# Fitting a minibinder to a Roadblock/LC7 domain

How does a small protein hold on to a surface that mixes exposed backbone, greasy side chains and charges of both signs? Polar groups need partners to replace the water they lose, while nonpolar groups need a close-fitting cover. This is the problem posed by our site on a bacterial Roadblock/LC7 domain-containing protein.

Target sequence: MSGGLVIYDEQLARINEVIGRLLKEGDAKCALVVNRDGRTISKQGFTRNMDTDQLGALVAGAFSATSRVASLLGEPEFTVMFHQGKHDHIHITLIDDRTLLVVTFDDRTTVGMVRLVTKAVCDSLAEVLAVIYQNPEQEEELASADEIANSFDDVFGKQE

Starting 63-residue minibinder: SLDPDTERVREIIIQLPGGRRYTLLYNARRNTFRSIGDAEVLYNPRRNILYIRDDGLIFRVRL

Modelled complex:
Amino acid sequence: MSGGLVIYDEQLARINEVIGRLLKEGDAKCALVVNRDGRTISKQGFTRNMDTDQLGALVAGAFSATSRVASLLGEPEFTVMFHQGKHDHIHITLIDDRTLLVVTFDDRTTVGMVRLVTKAVCDSLAEVLAVIYQNPEQEEELASADEIANSFDDVFGKQE
Amino acid sequence: SLDPDTERVREIIIQLPGGRRYTLLYNARRNTFRSIGDAEVLYNPRRNILYIRDDGLIFRVRL
Repeated sequence: MSGGLVIYDEQLARINEVIGRLLKEGDAKCALVVNRDGRTISKQGFTRNMDTDQLGALVAGAFSATSRVASLLGEPEFTVMFHQGKHDHIHITLIDDRTLLVVTFDDRTTVGMVRLVTKAVCDSLAEVLAVIYQNPEQEEELASADEIANSFDDVFGKQE
Repeated sequence: SLDPDTERVREIIIQLPGGRRYTLLYNARRNTFRSIGDAEVLYNPRRNILYIRDDGLIFRVRL
């Protein structure tokens, strides 16, 4: 799917502020906001020696693969996934129909605490993301998101 | 390359919230930006707005 999605630096700053607060309050290592196509919108935290783009893409794929399992249970989809490792753990939340919040942590905190702080910020993230996905024309913006994406395609060719 | 026009080309670093960082070349003679990495850029000089496309996402940055 080509991107007609345009993200303003102000919206990105708001997302980054919210996930920064989540990391601090939950004592978590890293947070990623990832769309379901596997593209990382925002990240913060300890990411040294970690390919966070690959992590986001793999998590999005894993989350999508469970949709058929949810269907067998009569659920439209799962909204939370938790993977426990020996030392590092990952908690994944569906923020809205297109976006995942991925939080990594170790034994300095608990899955219960991570779930609590995630729930506390989820509405704030959903509000910013709703504006991004609607991509409303601001007074100063002369071109729609689709027109901007087409301009890139005209100059550079389509991305896949 | 180091021809006389290189004196008007500067490296500009764009640091976005959320961890993304781009190094661009700004040509002051032409008032244009060019990416030296994999990201693509379009610049609207009238509005002083830079659009950066990276991995299928487009970021709008007011300079």

All structures and outcomes here are computed predictions that experiments would have to confirm. Each candidate is made from the incumbent, the best design so far, and its mutations carry forward only if it outranks that design. Mutations always belong to the binder.

## Y51F, L57R, I58V and R60V

What happens when one mutation in strand 5 joins three in strand 6?

Result: The candidate ranks far lower, with no reliable placement on the target. In the incumbent, binder Y51 and R60 make polar contacts with target E141, which phenylalanine and valine side chains cannot reproduce. Binder L57 and I58 both supply packing, so no single mutation can be blamed.

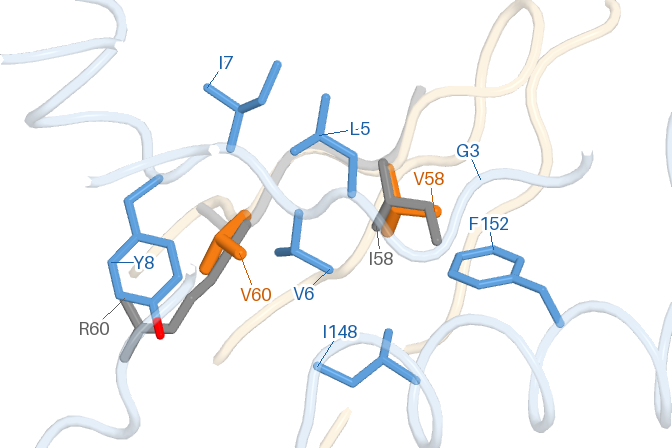
R60V and I58V laid onto the incumbent's pose, with old side chains gray, new ones orange and target residues, including V6, I7 and Y8, blue. These views use one predicted model apiece and draw its polar contacts as dashes; the description keeps to bonds found in a majority of the models.

## F59M

Can a flexible methionine stand in for this ring in strand 6?

Result: F59M ranks worse. The phenylalanine rests against target I7 and L12, whereas methionine keeps only L12. The broad ring probably covers this nonpolar patch more fully.

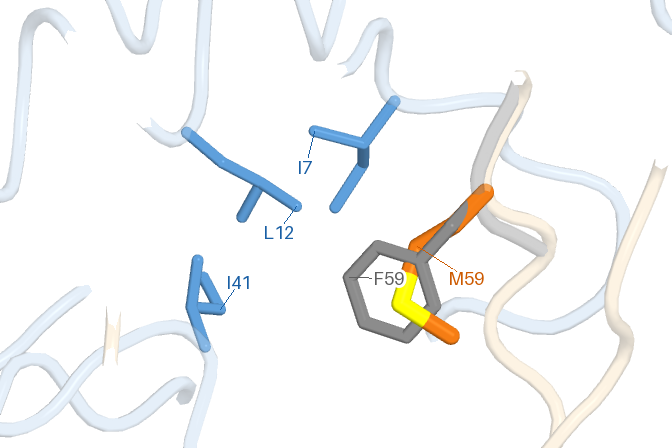
F59M beside target I7, L12 and I41.

## D55R

What does reversing a loop charge do?

Result: D55R ranks about the same. A backbone hydrogen bond to target R39 gives way to a salt bridge with target D53, and binder R20 gains a hydrogen bond to the backbone of target I41. Gains and losses may cancel.

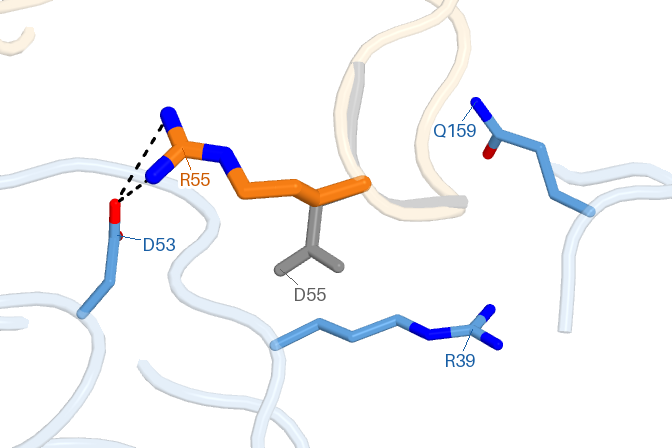
D55R with target R39, D53 and Q159.

## R20F, L42Q, R53K and R60Q

How does the binder respond to mutations in four different strands?

Result: This candidate is far inferior by the score, and its docking is uncertain. The incumbent's R20 hydrogen-bonds to the backbone of target T40, its R53 and R60 pair with target D153 and E141, and its L42 lies against target F152 and F156. Disturbing any of these could contribute.

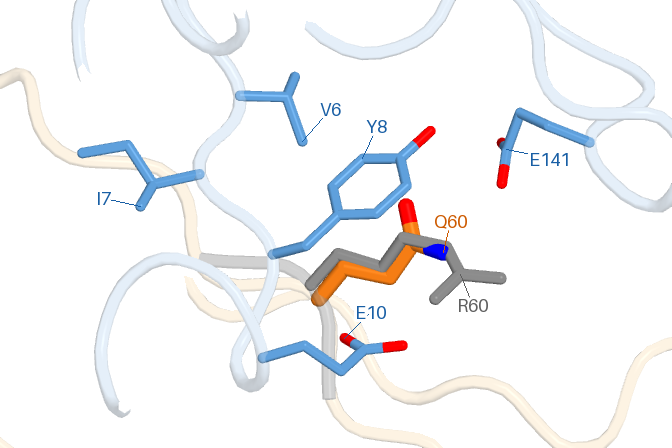
R60Q laid onto the incumbent's pose near target Y8 and E141.

## D55E

Does lengthening the loop's acid by one carbon matter?

Result: D55E leaves the ranking essentially unchanged. Both residues hydrogen-bond to target R39 through their backbone, a contact that need not depend on side-chain length.

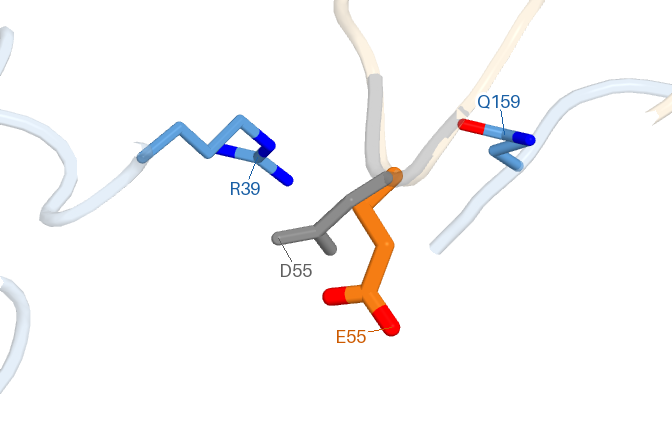
D55E near target R39 and Q159.

## L57S

What if a small polar residue replaces this leucine in strand 6?

Result: L57S ranks far worse and yields no convincing complex. Leucine nestles against target R39 and I41, and serine offers little carbon surface for that job. Because the mutation comes alone, it suggests that this packing is a major support.

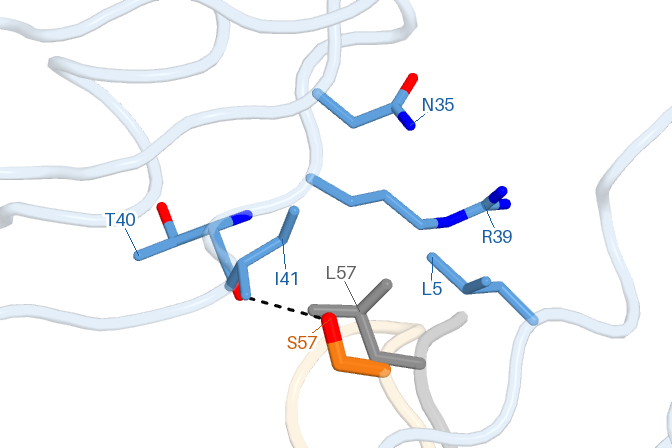
L57S among target N35, R39, T40 and I41.

## F59Y

How does the strand 6 ring fare with a hydroxyl added?

Result: F59Y ranks lower. Tyrosine still meets target I7 and L12, and binder R20 even gains a salt bridge with target D53, so the contacts do not explain the drop. A hydroxyl may be costly in these nonpolar surroundings.

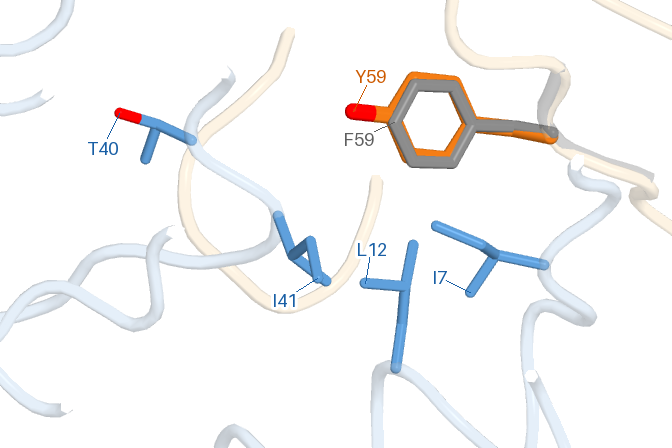
F59Y beside target I7, L12, T40 and I41.

## L2D, E7P, I36L and E40Q

What comes of changing two loop positions, the helix and strand 4?

Result: The candidate ranks about level with the incumbent. Binder positions 2, 7 and 36 have no lasting contact with the target before or after. At position 40, glutamine leans on target F152 and F156 as the similarly shaped glutamate does.

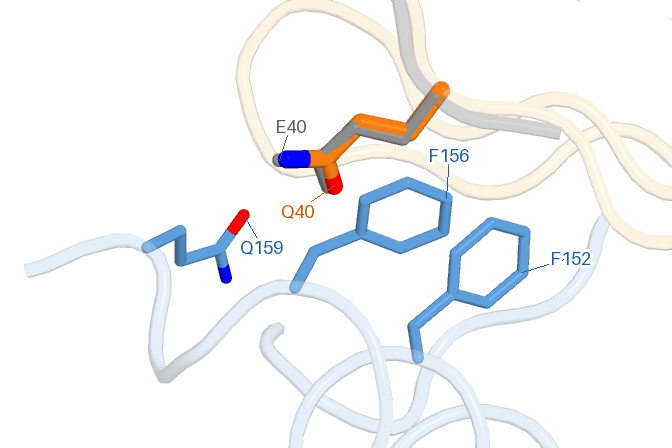
E40Q with target F152, F156 and Q159.

## P17V, L42E, Y51W and R60W

Where do two tryptophans, a valine and a new acid leave the design?

Result: It ranks far lower, and no dependable pose emerges. The mutations replace binder P17, which touches target L12 and A13, put a charge where binder L42 meets two target phenylalanines, and alter both partners of target E141. The bulky rings may fit poorly, but their effect is not isolated.

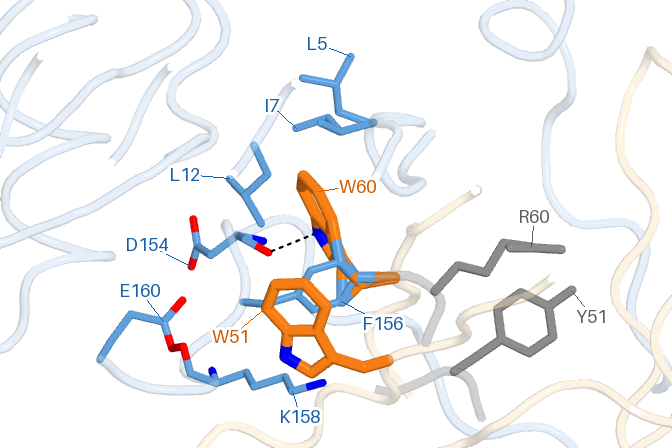
R60W and Y51W with target residues including L5, I7, L12 and F156.

## E11P, T23D, L42E and D55R

And where do a proline, two new acids and a loop arginine leave it?

Result: This candidate ranks higher and becomes the incumbent, carrying all four mutations forward. The pose shifts. Binder position 42 leaves target S151, F152 and F156 to lie against target M1 and hydrogen-bond to its backbone. Binder R55 keeps the backbone bond to target R39 and adds a salt bridge with target D53, while positions 11 and 23 stay off the interface.

Elsewhere, binder G56 pairs backbones with target L5, and binder Y51 and R20 gain hydrogen bonds to target E137 and I41, respectively. Binder G18 loses target K43, and binder E40 leaves the two phenylalanines. D55R alone is neutral and L42E also appears in a poorly ranked candidate, so credit stays with the combination.

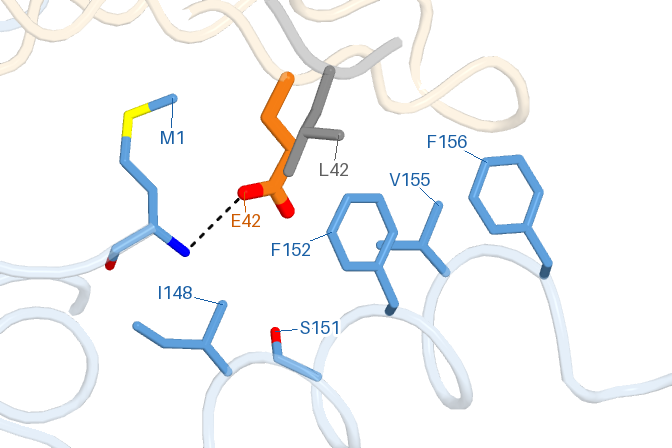
L42E with target M1, S151, F152 and F156.

## N44D

What follows when a strand 4 amide becomes an acid?

Result: N44D ranks far worse. Asparagine has no persistent target contact, whereas aspartate grazes target E141 and I148. The binder moves, losing the bond from its Y51 to target E137 and the packing of its L57 on target R39. Repulsion from target E141 is a plausible cause.

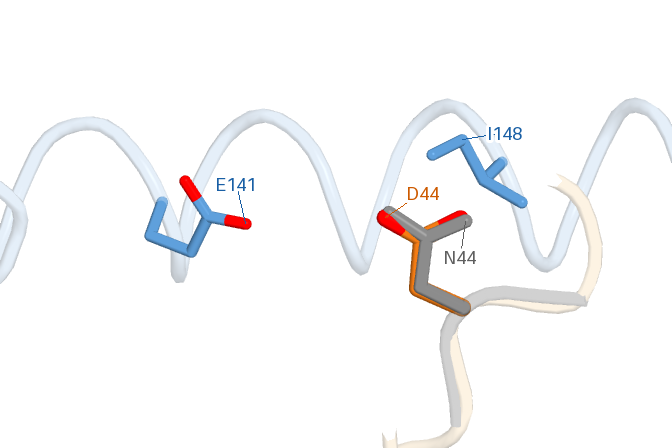
N44D near target E141 and I148, with the old binder laid onto the new pose.

## R46L, R55H, F59Y and R60I

Suppose three arginines are replaced and the strand 6 ring gains a hydroxyl?

Result: By the score, the candidate is far inferior, and its position on the target is unresolved. Isoleucine cannot make binder R60's salt bridge, now with target E137, and mostly neutral histidine is a weaker partner for target D53. F59Y, already unfavorable alone in the starting design, may add to the damage.

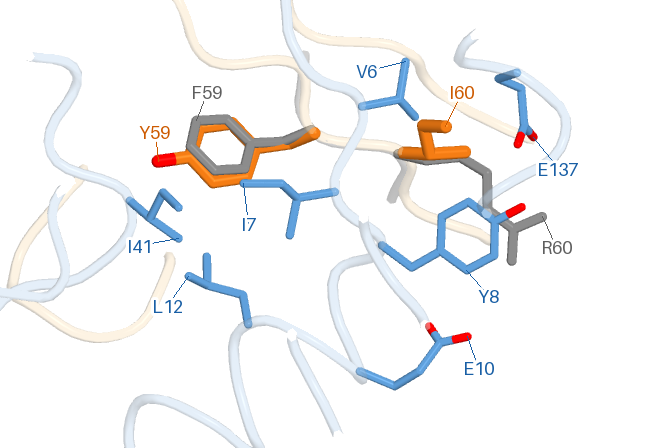
R60I and F59Y laid onto the incumbent's pose near target I7, Y8, L12 and E137.

## E40D

Does shortening an acid in strand 4 make a difference?

Result: E40D ranks lower. Glutamate only brushes target M1, and aspartate keeps no regular contact. In the shifted pose, binder P17, P45 and R47 gain contacts with target N16, I148 and E141, respectively, but binder Y51 loses its hydrogen bond to target E137. These exchanges do not clearly explain the decline.

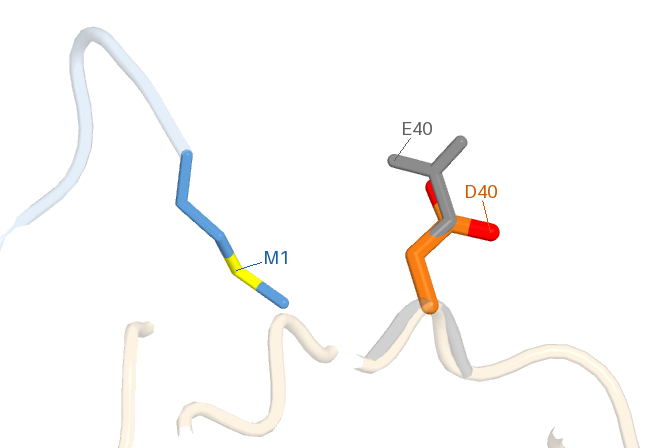
E40D near target M1, with the old binder laid onto the new pose.

## P17D, E40D, E42K and R60K

What do two aspartates and two lysines do together?

Result: The candidate ranks far lower, without a trustworthy bound arrangement. P17D puts a charge where proline touches target L12, A13 and N16, and E42K reverses one beside target M1. Lysine keeps binder R60's charge but lacks the flat guanidinium group that may suit target Y8 and E137. With E40D also present, the causes cannot be separated.

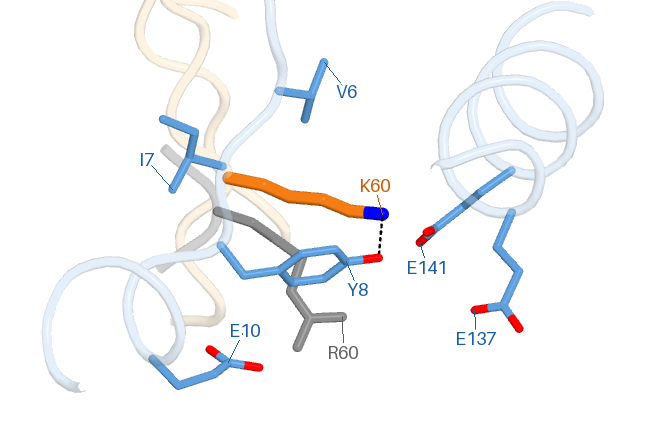
R60K with target Y8, E137 and E141.

## R53E

How does a charge reversal in strand 5 play out?

Result: R53E ranks much the same. Arginine touches target M1 and G3 and hydrogen-bonds to the backbone of target S2. Glutamate retains only M1, suggesting that the other contacts add little.

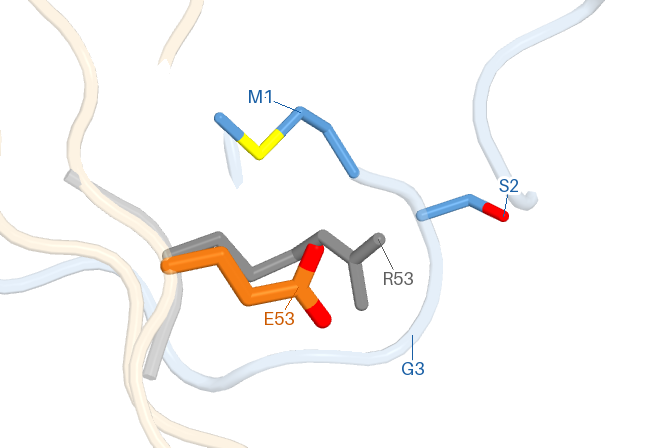
R53E beside target M1, S2 and G3.

## R20E

What about the same reversal in strand 2?

Result: R20E roughly ties with the incumbent. Hydrogen bonds to the backbone of target T40 and I41 give way to a salt bridge with target K43, although the acid also approaches target D53. As the pose shifts, binder G18 regains its backbone bond with target K43, while binder Y51 and R60 lose their polar links to target E137. The trades appear to balance.

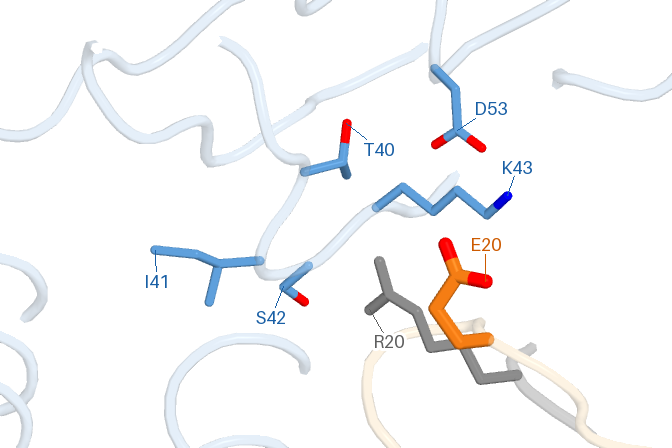
R20E among target T40, I41, K43 and D53.

## G56T

What happens when a loop glycine acquires a branched, polar side chain?

Result: G56T ranks far higher and gives the new incumbent. Threonine preserves the backbone pairing with target L5 and adds a hydrogen bond to target D37. Its hydroxyl suits that carboxylate, and its branching may steady the loop. Binder G18 also pairs with target K43 again, while binder R20 trades its bond to target I41 for a salt bridge with target D53, near the like charge of target R39.

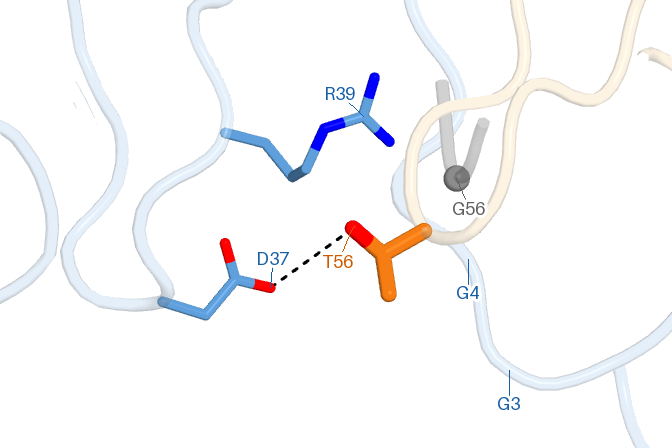
G56T with target G3, G4, D37 and R39.

## G19L, R46K, L57F and I58F

How do three larger nonpolar residues and a loop lysine fare?

Result: The candidate ranks far worse, with no credible docking. In the incumbent, binder L57 fits against target R39 and I41, binder I58 against target M1, G4 and V6, and binder G19 just reaches target K43. Binder R46 has no stable partner. Crowding is a reasonable guess, though no mutation is isolated.

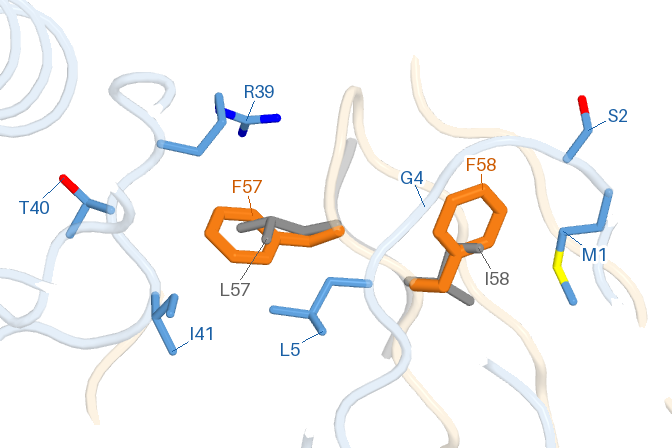
I58F and L57F laid onto the incumbent's pose near target M1, G4, R39 and I41.

## What does this target want from a binder?

The best design carries E11P, T23D, L42E, D55R and G56T. It ranks far higher than the start and has a confidently predicted interface.

Final sequence: SLDPDTERVRPIIIQLPGGRRYDLLYNARRNTFRSIGDAEVEYNPRRNILYIRDRTLIFRVRL

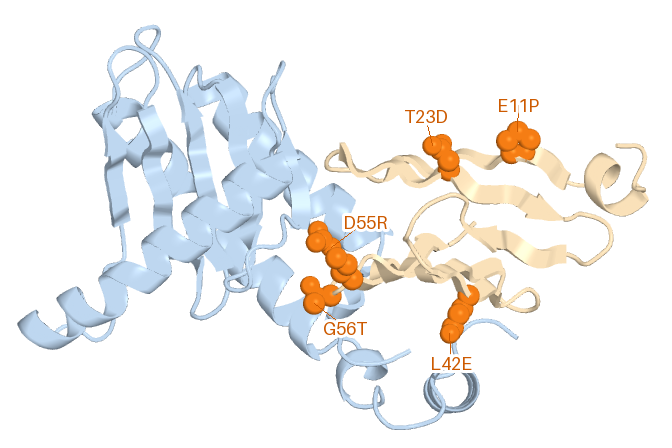
The final complex, with the target pale blue, the binder pale orange and side chains that differ from the start as orange spheres.

The predictions favor a binder strand laid along the target's backbone, with binder T56, I58 and R60 hydrogen-bonding to target L5, I7 and D9. Single mutations give the clearest side-chain preferences: threonine over glycine at binder position 56, reaching target D37; leucine over serine at 57, against target R39 and I41; and phenylalanine over methionine or tyrosine at 59, covering target I7 and L12.

The modelled contacts also support a branched nonpolar residue at binder position 58, a compact proline at 17, and tyrosine at 51 and arginine at 60 as partners for target E137. These positions change only in groups, so their individual needs are less certain.

Charge reversal is tolerated at binder positions 20, 53 and 55, where a new salt bridge is no guarantee of a higher rank. The predictions argue against aspartate at 44 or 40, even though both sit at the margin of the interface, and they disfavor every tested combination that alters strand 6.